# Side-chain substitutions in a nanobody against a Brevibacillus monooxygenase

The target is an antibiotic biosynthesis monooxygenase from Brevibacillus.

Target sequence: MLTVFIEYKVKEEQREAYLQEMSRIPQQVAERGGRGYRFYEGLDQPCLFVESFEVEDETVYQAIKAWRTGDRRFAPYLAGGLEKMHVWAFQPVALGRS

Starting nanobody binder, numbered sequentially along the chain: QVQLQESGGGLVQPGGSLRLSCAASGRFLSIAAVSWFRQAPGKEREFVATAIFSKGITFYADSVQGRFTVSRDNAKNTVYLQMNSLKPEDTAVYYCAIPVKLKSGRRSFYWGQGTQVTVSS

Folding the sequences together gives this model.
Amino acid sequence: MLTVFIEYKVKEEQREAYLQEMSRIPQQVAERGGRGYRFYEGLDQPCLFVESFEVEDETVYQAIKAWRTGDRRFAPYLAGGLEKMHVWAFQPVALGRS
Amino acid sequence: QVQLQESGGGLVQPGGSLRLSCAASGRFLSIAAVSWFRQAPGKEREFVATAIFSKGITFYADSVQGRFTVSRDNAKNTVYLQMNSLKPEDTAVYYCAIPVKLKSGRRSFYWGQGTQVTVSS
């Protein structure tokens, strides 16, 4: 199980239009193998957004990454375009008591 | 070494259909997943479709949903993109990409050379 984070900044004047475009994303992520979708905005940085969800493995992660970083619908909304949409996957690390 | 070869592009009228092929070569290769991308002249490359065959997960860009279908033929190590109801805005060079796992455990992609699709009256 991997945790995926997607981070980007939305142009301030585009925020409300962007949120309209985003309305379908949680369902699309669920249909495409993501679970536990959460959507956050920066407390100290308006229009900095973070999405998080879990995927079973790297194959699902890479498929969602390909989709999200290549989805041109969102390019006009993002500060710096899709090149500034950062997508990472993290695996759990045990914190041992050695 | 894996090499990908796209084919099946060409000129077609609006409303027409084409089937693109992406053939993989290499010893003992099996295609578990594929992504398709396209790039029109003067535009950035965009996502078209992906399929994770082992999981039964297939999804498409909204602009092609309901018109394009991804499939594979395991015996031929070939994946296909069936494109129906083609529109002029579908004109682009189409690329297939398959994910591979390096010996380090990290993923990479092999990309095809691209095939031109032109939709014009």

All structures here are modeled, so read every effect on binding as a prediction, not a measurement.

## Step 1: A32->L and A33->V

How is binding affected by A32->L and A33->V in the binder's CDR1? Positively, the prediction says, and the variant becomes the running best.

Neither larger side chain holds a steady contact with the target, and the binder's position 33 even gives up a faint touch on target T59. Binder P99, however, now rests against target Q62. The extra bulk may help indirectly, by adjusting how the loops sit.

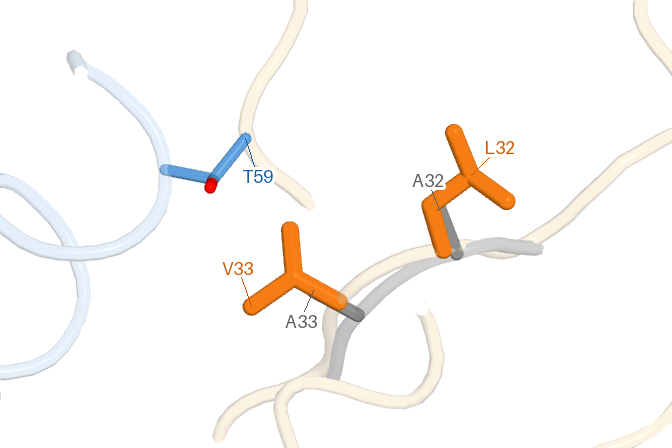
A32->L and A33->V near target T59, with old side chains in gray, new ones in orange and target residues in blue. Each close-up shows one of several predicted models, with close polar atoms joined by dashes; the discussion ignores those that don't recur across predictions.

## Step 2: V33->A and V34->A

Keep or toss V33->A and V34->A in CDR1? Toss them, since predicted binding worsens.

Binder A33 grazes target T59 again, and position 34 stays off the target. The losses lie elsewhere: binder T50 leaves target A63, binder P99 leaves target Q62, and binder Y60 loses its backbone hydrogen bond to target R32. This suggests that one or both valines support the surrounding binding surface.

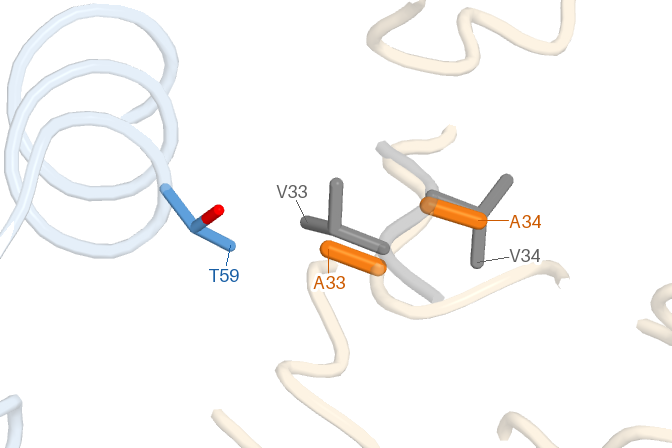
V33->A and V34->A, shown with target T59.

## Step 3: P99->F and F109->H

Suppose someone claims that P99->F and F109->H in CDR3 make a better binder than the running best. Do you agree? The prediction does, and both are kept.

Binder P99 reached only target Q62, whereas F99 also lies against target E58. Binder F109 only skimmed that glutamine, but H109 presses against it and forms a hydrogen bond. Histidine offers a ring with polar nitrogens, a plausible match for an amide side chain. Binder V33 also gains contact with target A63. The two substitutions share the credit.

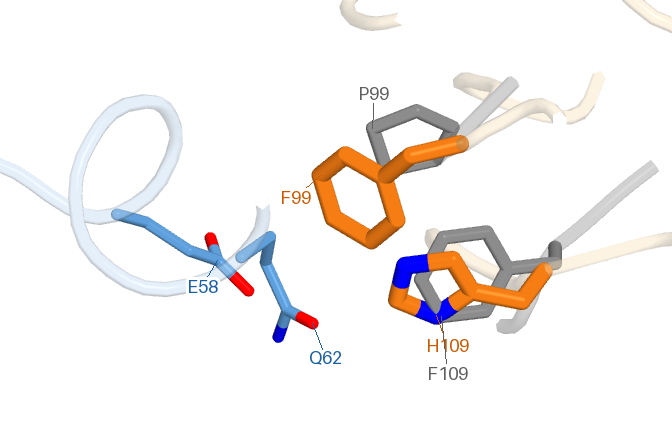
P99->F and F109->H, shown with target E58 and Q62.

## Step 4: I52->F and K55->E

What do I52->F and K55->E in CDR2 do to binding? They are predicted to harm it greatly, so the running best stands.

The variant cannot be placed reliably on the target, leaving only the old contacts to reason from. Binder I52 fits against target T59, V60 and A63, while binder K55 forms salt bridges with target E56 and D57. Glutamate would put a negative charge beside those acids, and phenylalanine may crowd the isoleucine's site.

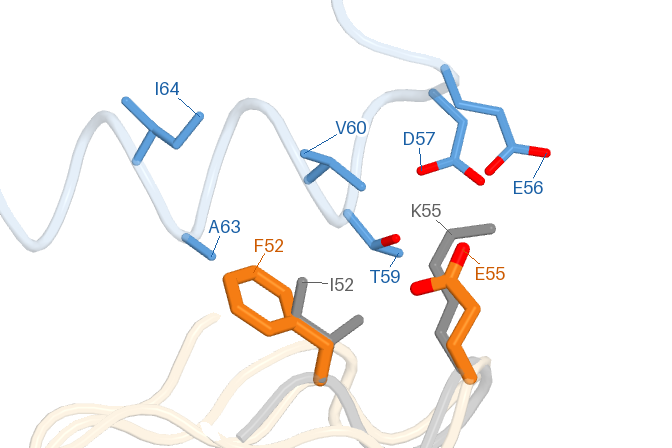
I52->F and K55->E laid onto the earlier design's pose, with target E56, D57, T59, V60, A63 and I64.

## Step 5: F28->Y and V33->A

Are F28->Y and V33->A in CDR1 worth keeping? No, predicted binding falls sharply.

The binder's position 28 has no lasting target contact with either ring. Binder V33 by now sits against target T59 and A63, and alanine keeps only a trace of the T59 contact. Binder I52 also loses target T59, and binder H109 its hydrogen bond, despite small gains elsewhere. As in step 2, alanine may be too small here, though neither step tests it alone.

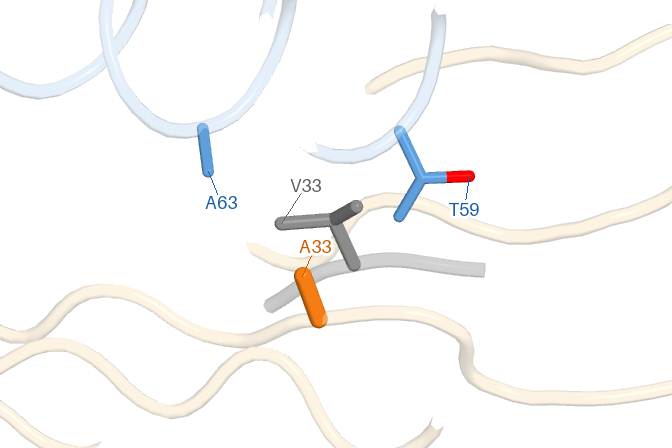
V33->A, shown with target T59 and A63.

## Step 6: I52->Y and R107->V

Would you agree that I52->Y in CDR2 with R107->V in CDR3 beats the running best? The prediction disagrees: this variant binds far worse.

Binder Y52 hydrogen-bonds to the backbone of target R32 but lets go of target T59. Binder V107 touches target E58 and Q62, yet cannot replace arginine's salt bridge with E58. Binder H109 also loses its hydrogen bond to target Q62. One new hydrogen bond apparently does not pay for this rearrangement.

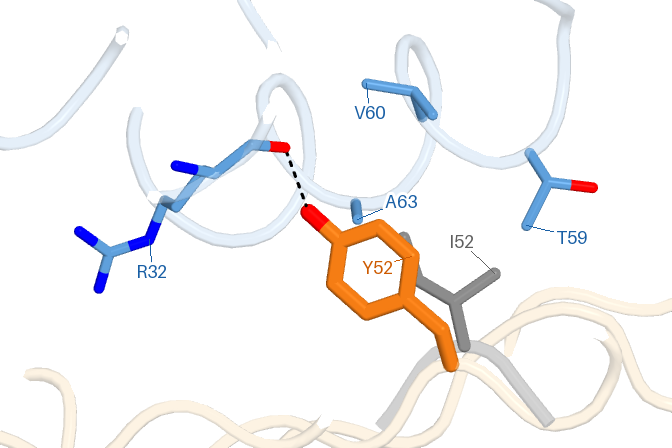
I52->Y, shown with target R32, T59, V60 and A63.

## Step 7: F99->N and R107->N

How does binding respond to F99->N and R107->N in CDR3? Hardly at all in the prediction, and the running best is unchanged.

Binder N99 only brushes target E58, T59 and Q62. Binder N107 trades the salt bridge with target E58 for a hydrogen bond, while binder L32 and I57 pick up target T59 and R32, respectively. These gains may offset the losses. Neither the ring at 99 nor the charge at 107 appears indispensable.

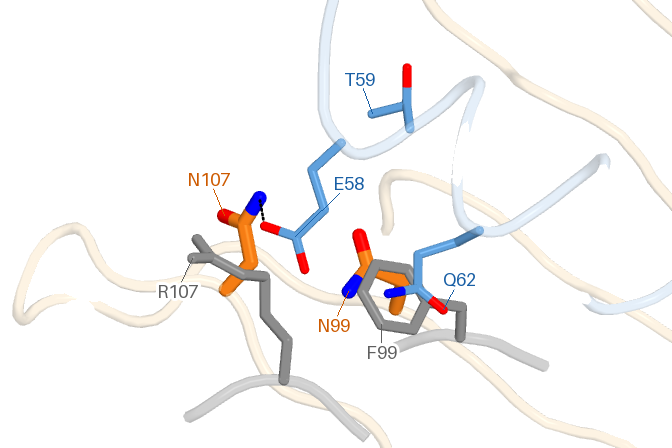
F99->N and R107->N, shown with target E58, T59 and Q62.

## Step 8: T50->F and F99->L

Keep or toss T50->F in CDR2 with F99->L in CDR3? Toss, as binding is predicted to be much weaker.

No dependable bound arrangement emerges. Binder T50 only lightly met target A63, but a light contact need not mean there is room for a ring. Leucine also replaces binder F99's flat face against target E58 and Q62 with a branched shape. Either could be responsible.

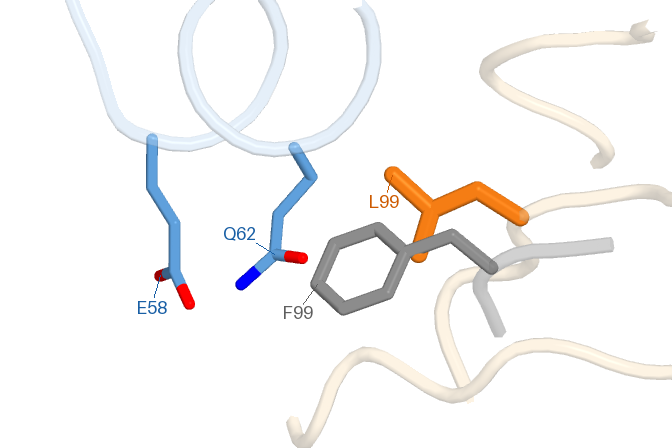
F99->L, shown with target E58 and Q62.

## Step 9: F59->K and F99->T

Someone proposes that F59->K in CDR2 with F99->T in CDR3 improves on the running best. Agree or disagree? Disagree, for predicted binding is far worse.

The model again finds no convincing placement. Binder F59 lay against target R32, and aromatic rings pair well with arginine, whereas lysine would bring a like charge. Threonine at binder position 99 also offers less surface to target E58 and Q62.

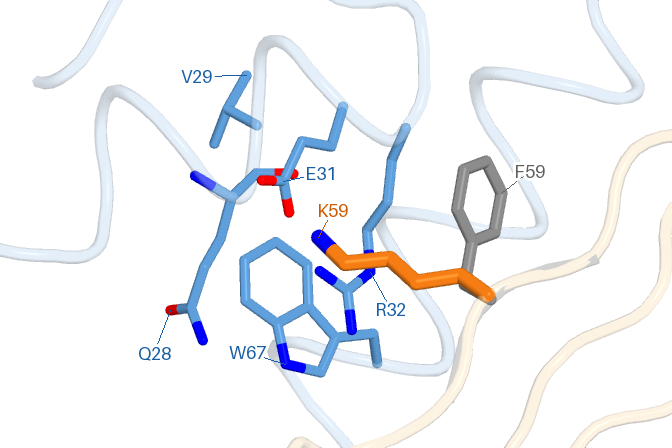
F59->K laid onto the earlier design's pose, with target Q28, V29, E31, R32 and W67.

## Step 10: V33->I and F99->R

How is binding affected by V33->I in CDR1 and F99->R in CDR3? Very negatively, by the prediction, and neither is kept.

Arginine might seem a natural partner for target E58, but the variant has no trustworthy pose in which to show such a pairing. Isoleucine adds only one carbon to binder V33, which could still be too much against target T59 and A63. The two effects cannot be separated.

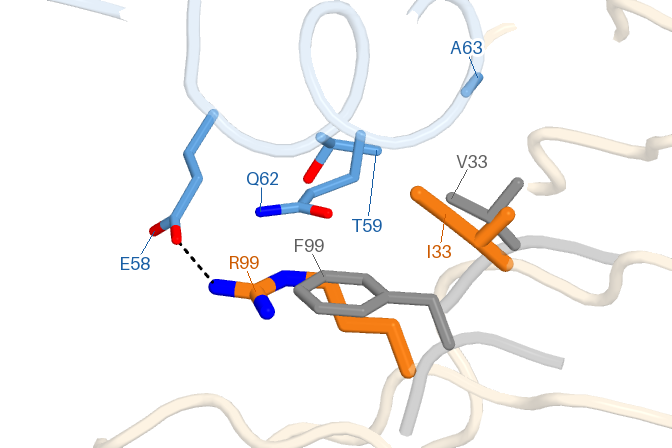
V33->I and F99->R, shown with target E58, T59, Q62 and A63.

## Step 11: F59->L and F99->I

Should F59->L in CDR2 and F99->I in CDR3 stay or go? They go, with a large drop in predicted binding.

Binder L59 still meets target R32. Binder I99 keeps target Q62 but loses E58, and binder L32 gains target T59. Such modest changes do not fully explain the drop, but hydrophobic character alone seems insufficient to replace the two rings.

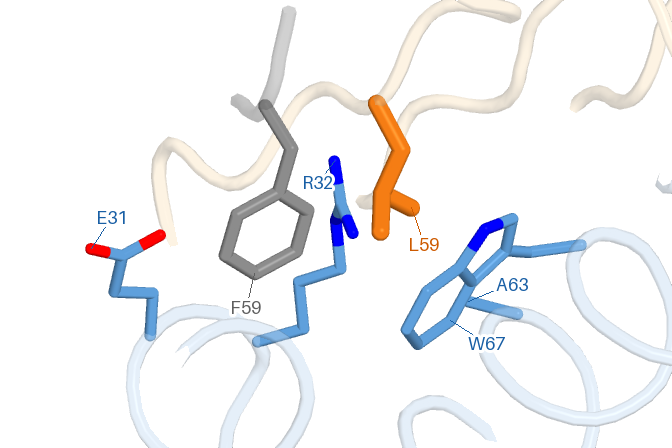
F59->L, shown with target E31, R32, A63 and W67.

## Step 12: I52->L and K55->L

Is it fair to claim that I52->L and K55->L in CDR2 give a better binder than the running best? No, it is predicted to bind far worse.

Binder L52 retains isoleucine's contacts with target T59, V60 and A63. Binder L55, in contrast, loses the salt bridges to target E56 and D57 and scarcely reaches V60. The missing positive charge is the likelier cause, although leucine's different branching at 52 could contribute.

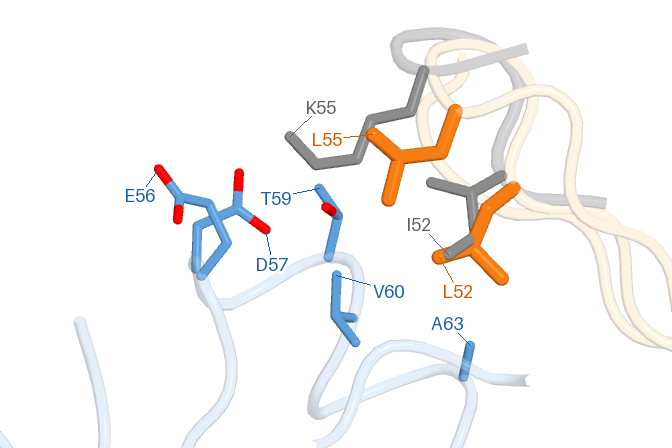
I52->L and K55->L, shown with target E56, D57, T59, V60 and A63.

## Step 13: I52->N and K55->R

What happens to binding with I52->N and K55->R in CDR2? Very little is predicted to change, so the running best stays.

Binder R55 keeps a salt bridge to target D57 and lies against E56 and V60. Binder N52 gives up target V60 and A63 but hydrogen-bonds to target T59, including its backbone. In the binder's framework, E46 takes over from E44 in pairing with target R72, while K43 brings a like charge near it. Beside steps 4 and 12, this suggests that a positive charge at 55 matters more than which residue supplies it.

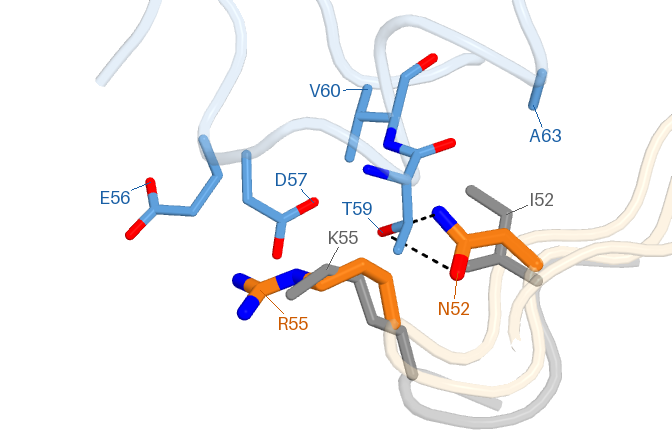
I52->N and K55->R, shown with target E56, D57, T59, V60 and A63.

## Step 14: F99->N and H109->Y

Keep or toss F99->N and H109->Y in CDR3? Toss, because modeled binding worsens.

Binder N99 just grazes target T59, and binder Y109 has no stable target contact, so both positions release target Q62. The same asparagine was tolerated in step 7, alongside H109 and N107. That points toward the loss of histidine, though the difference at 107 prevents a clean comparison.

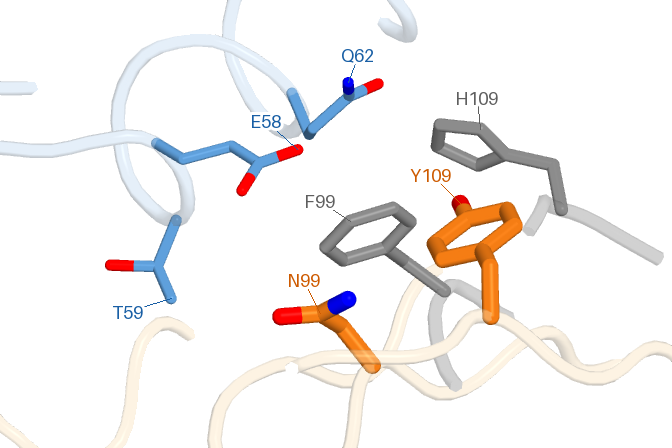
F99->N and H109->Y, shown with target E58, T59 and Q62.

## Step 15: T58->S and K101->R

Would you accept the claim that T58->S in CDR2 with K101->R in CDR3 outdoes the running best? The prediction supports it, and this variant takes over.

Both substitutions are conservative, and neither position holds onto the target before or after. The neighboring binder F59 does gain contact with target I64. A subtle loop adjustment is possible, but the contacts do not establish the cause.

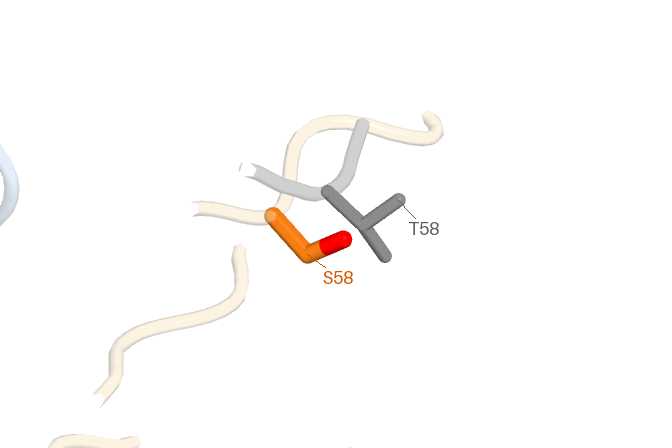
T58->S, with no target residue close enough to be drawn.

## Step 16: F59->N and F99->M

How do F59->N in CDR2 and F99->M in CDR3 affect binding? Negatively, according to the prediction, so both are dropped.

Binder F59 now spans target R32, A63, I64 and W67, and asparagine retains only R32. Binder M99 keeps target E58 but exchanges Q62 for T59. Binder V33 also loses target A63, and binder D62 its salt bridge with target R73. A small polar residue at 59 seems poorly suited to this largely hydrophobic patch.

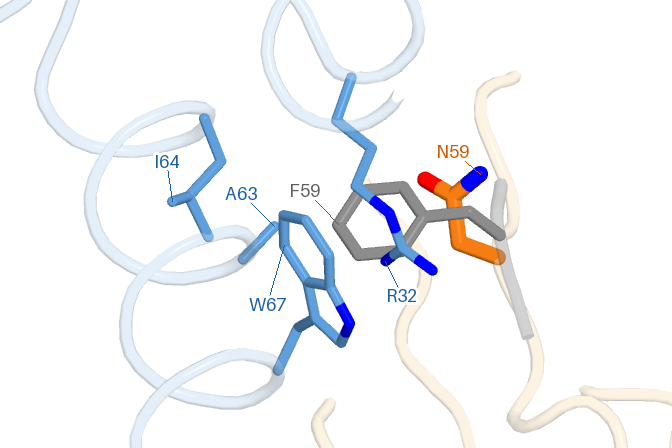
F59->N, shown with target R32, A63, I64 and W67.

## Step 17: L29->F and R106->S

Keep or toss L29->F in CDR1 with R106->S in CDR3? Either would do, as predicted binding is about equal, and the running best is retained.

Neither binder position engages the target steadily with its old or new side chain. This probably explains why added bulk and a lost charge matter so little here.

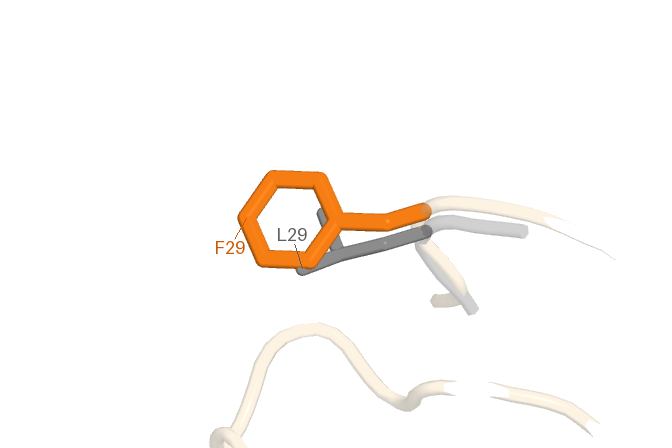
L29->F, with no target residue close enough to be drawn.

## Step 18: S35->D and F59->V

Someone says S35->D in CDR1 with F59->V in CDR2 binds better than the running best. Do you agree? The prediction does not; it binds much worse.

Binder D35 sets a charge lightly against target A63 and A66, which cannot compensate for it. Binder V59 meets target E31 and R32 but abandons A63, I64 and W67. The whole binder shifts: its R45 finds new hydrogen bonds to target G70 and R72, while its V33 loses target T59 and its F37 loses target A66. Both substitutions plausibly disturb the hydrophobic fit.

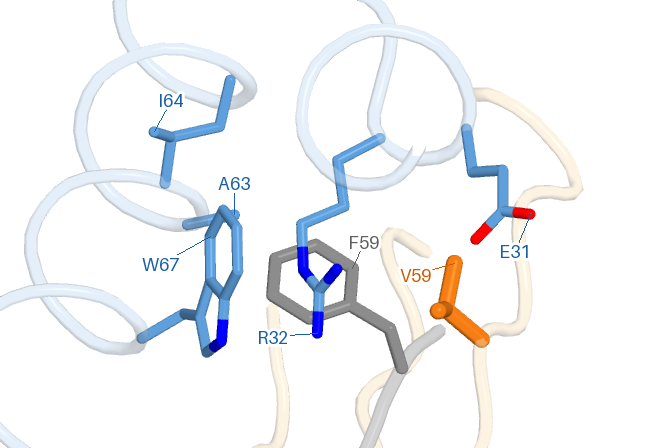
F59->V, shown with target E31, R32, A63, I64 and W67.

## Step 19: L32->Y and I57->V

How is binding affected by L32->Y in CDR1 and I57->V in CDR2? It is predicted to weaken, and the running best holds.

Binder Y32 makes firmer contact with target T59 than leucine did, while shortening binder I57 removes a slight contact with target V60. These small changes do not readily explain the decline.

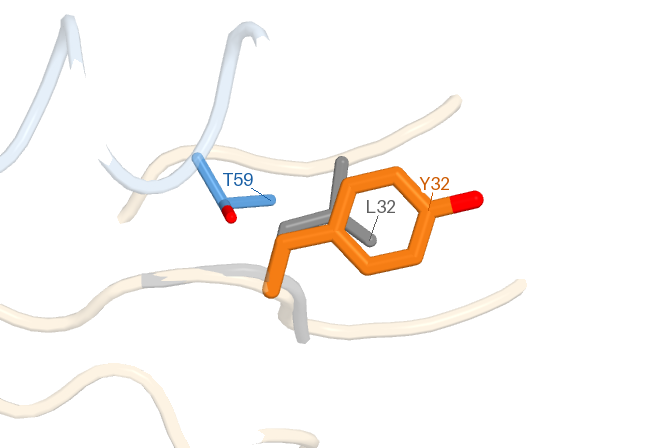
L32->Y, shown with target T59.

## The resulting design

The best design overall comes from step 15 and carries A32->L, A33->V, T58->S, P99->F, K101->R and F109->H. It is predicted to bind far better than the starting nanobody, with a confidently modeled interface.

Final binder sequence: QVQLQESGGGLVQPGGSLRLSCAASGRFLSILVVSWFRQAPGKEREFVATAIFSKGISFYADSVQGRFTVSRDNAKNTVYLQMNSLKPEDTAVYYCAIFVRLKSGRRSHYWGQGTQVTVSS

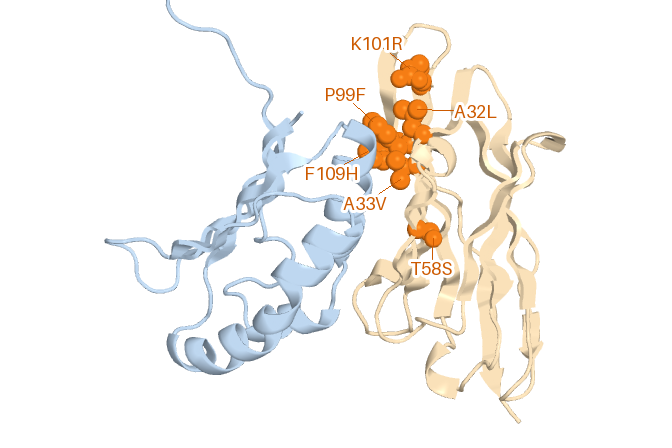
The whole final complex, with the target in pale blue, the binder in pale orange and side chains that differ from the start as orange spheres.

## What this target wants from a binder

The predictions favor close, mostly hydrophobic coverage of the target's helical surface from T59 to W67. Binder V33, T50 and I52 gather around target A63, and binder F59 covers target R32, A63, I64 and W67. Framework F37 and F47 meet target A66, with F47 also reaching target W67 and G70. Valine is favored at binder position 33 and phenylalanine at 59. Position 52 suits isoleucine, though asparagine is tolerated alongside R55.

Around that center, the predictions favor complementary charges and hydrogen bonds. Binder position 55 should be lysine or arginine, facing target E56 and D57. Binder F99 and H109 engage target Q62, while binder R107 pairs with target E58, and asparagines at 99 and 107 together serve about as well. Binder D62 pairs with target R73, and binder Y60 makes a backbone hydrogen bond to target R32, though neither was varied.

The predictions argue against removing the binder's positive charge at 55, replacing F59 or H109, resizing V33, putting rings at 50 or 52, or adding an acid at 35. Every substitution was tested in a pair, so these preferences are inferences, and positions that never touch the target may still shape the fit.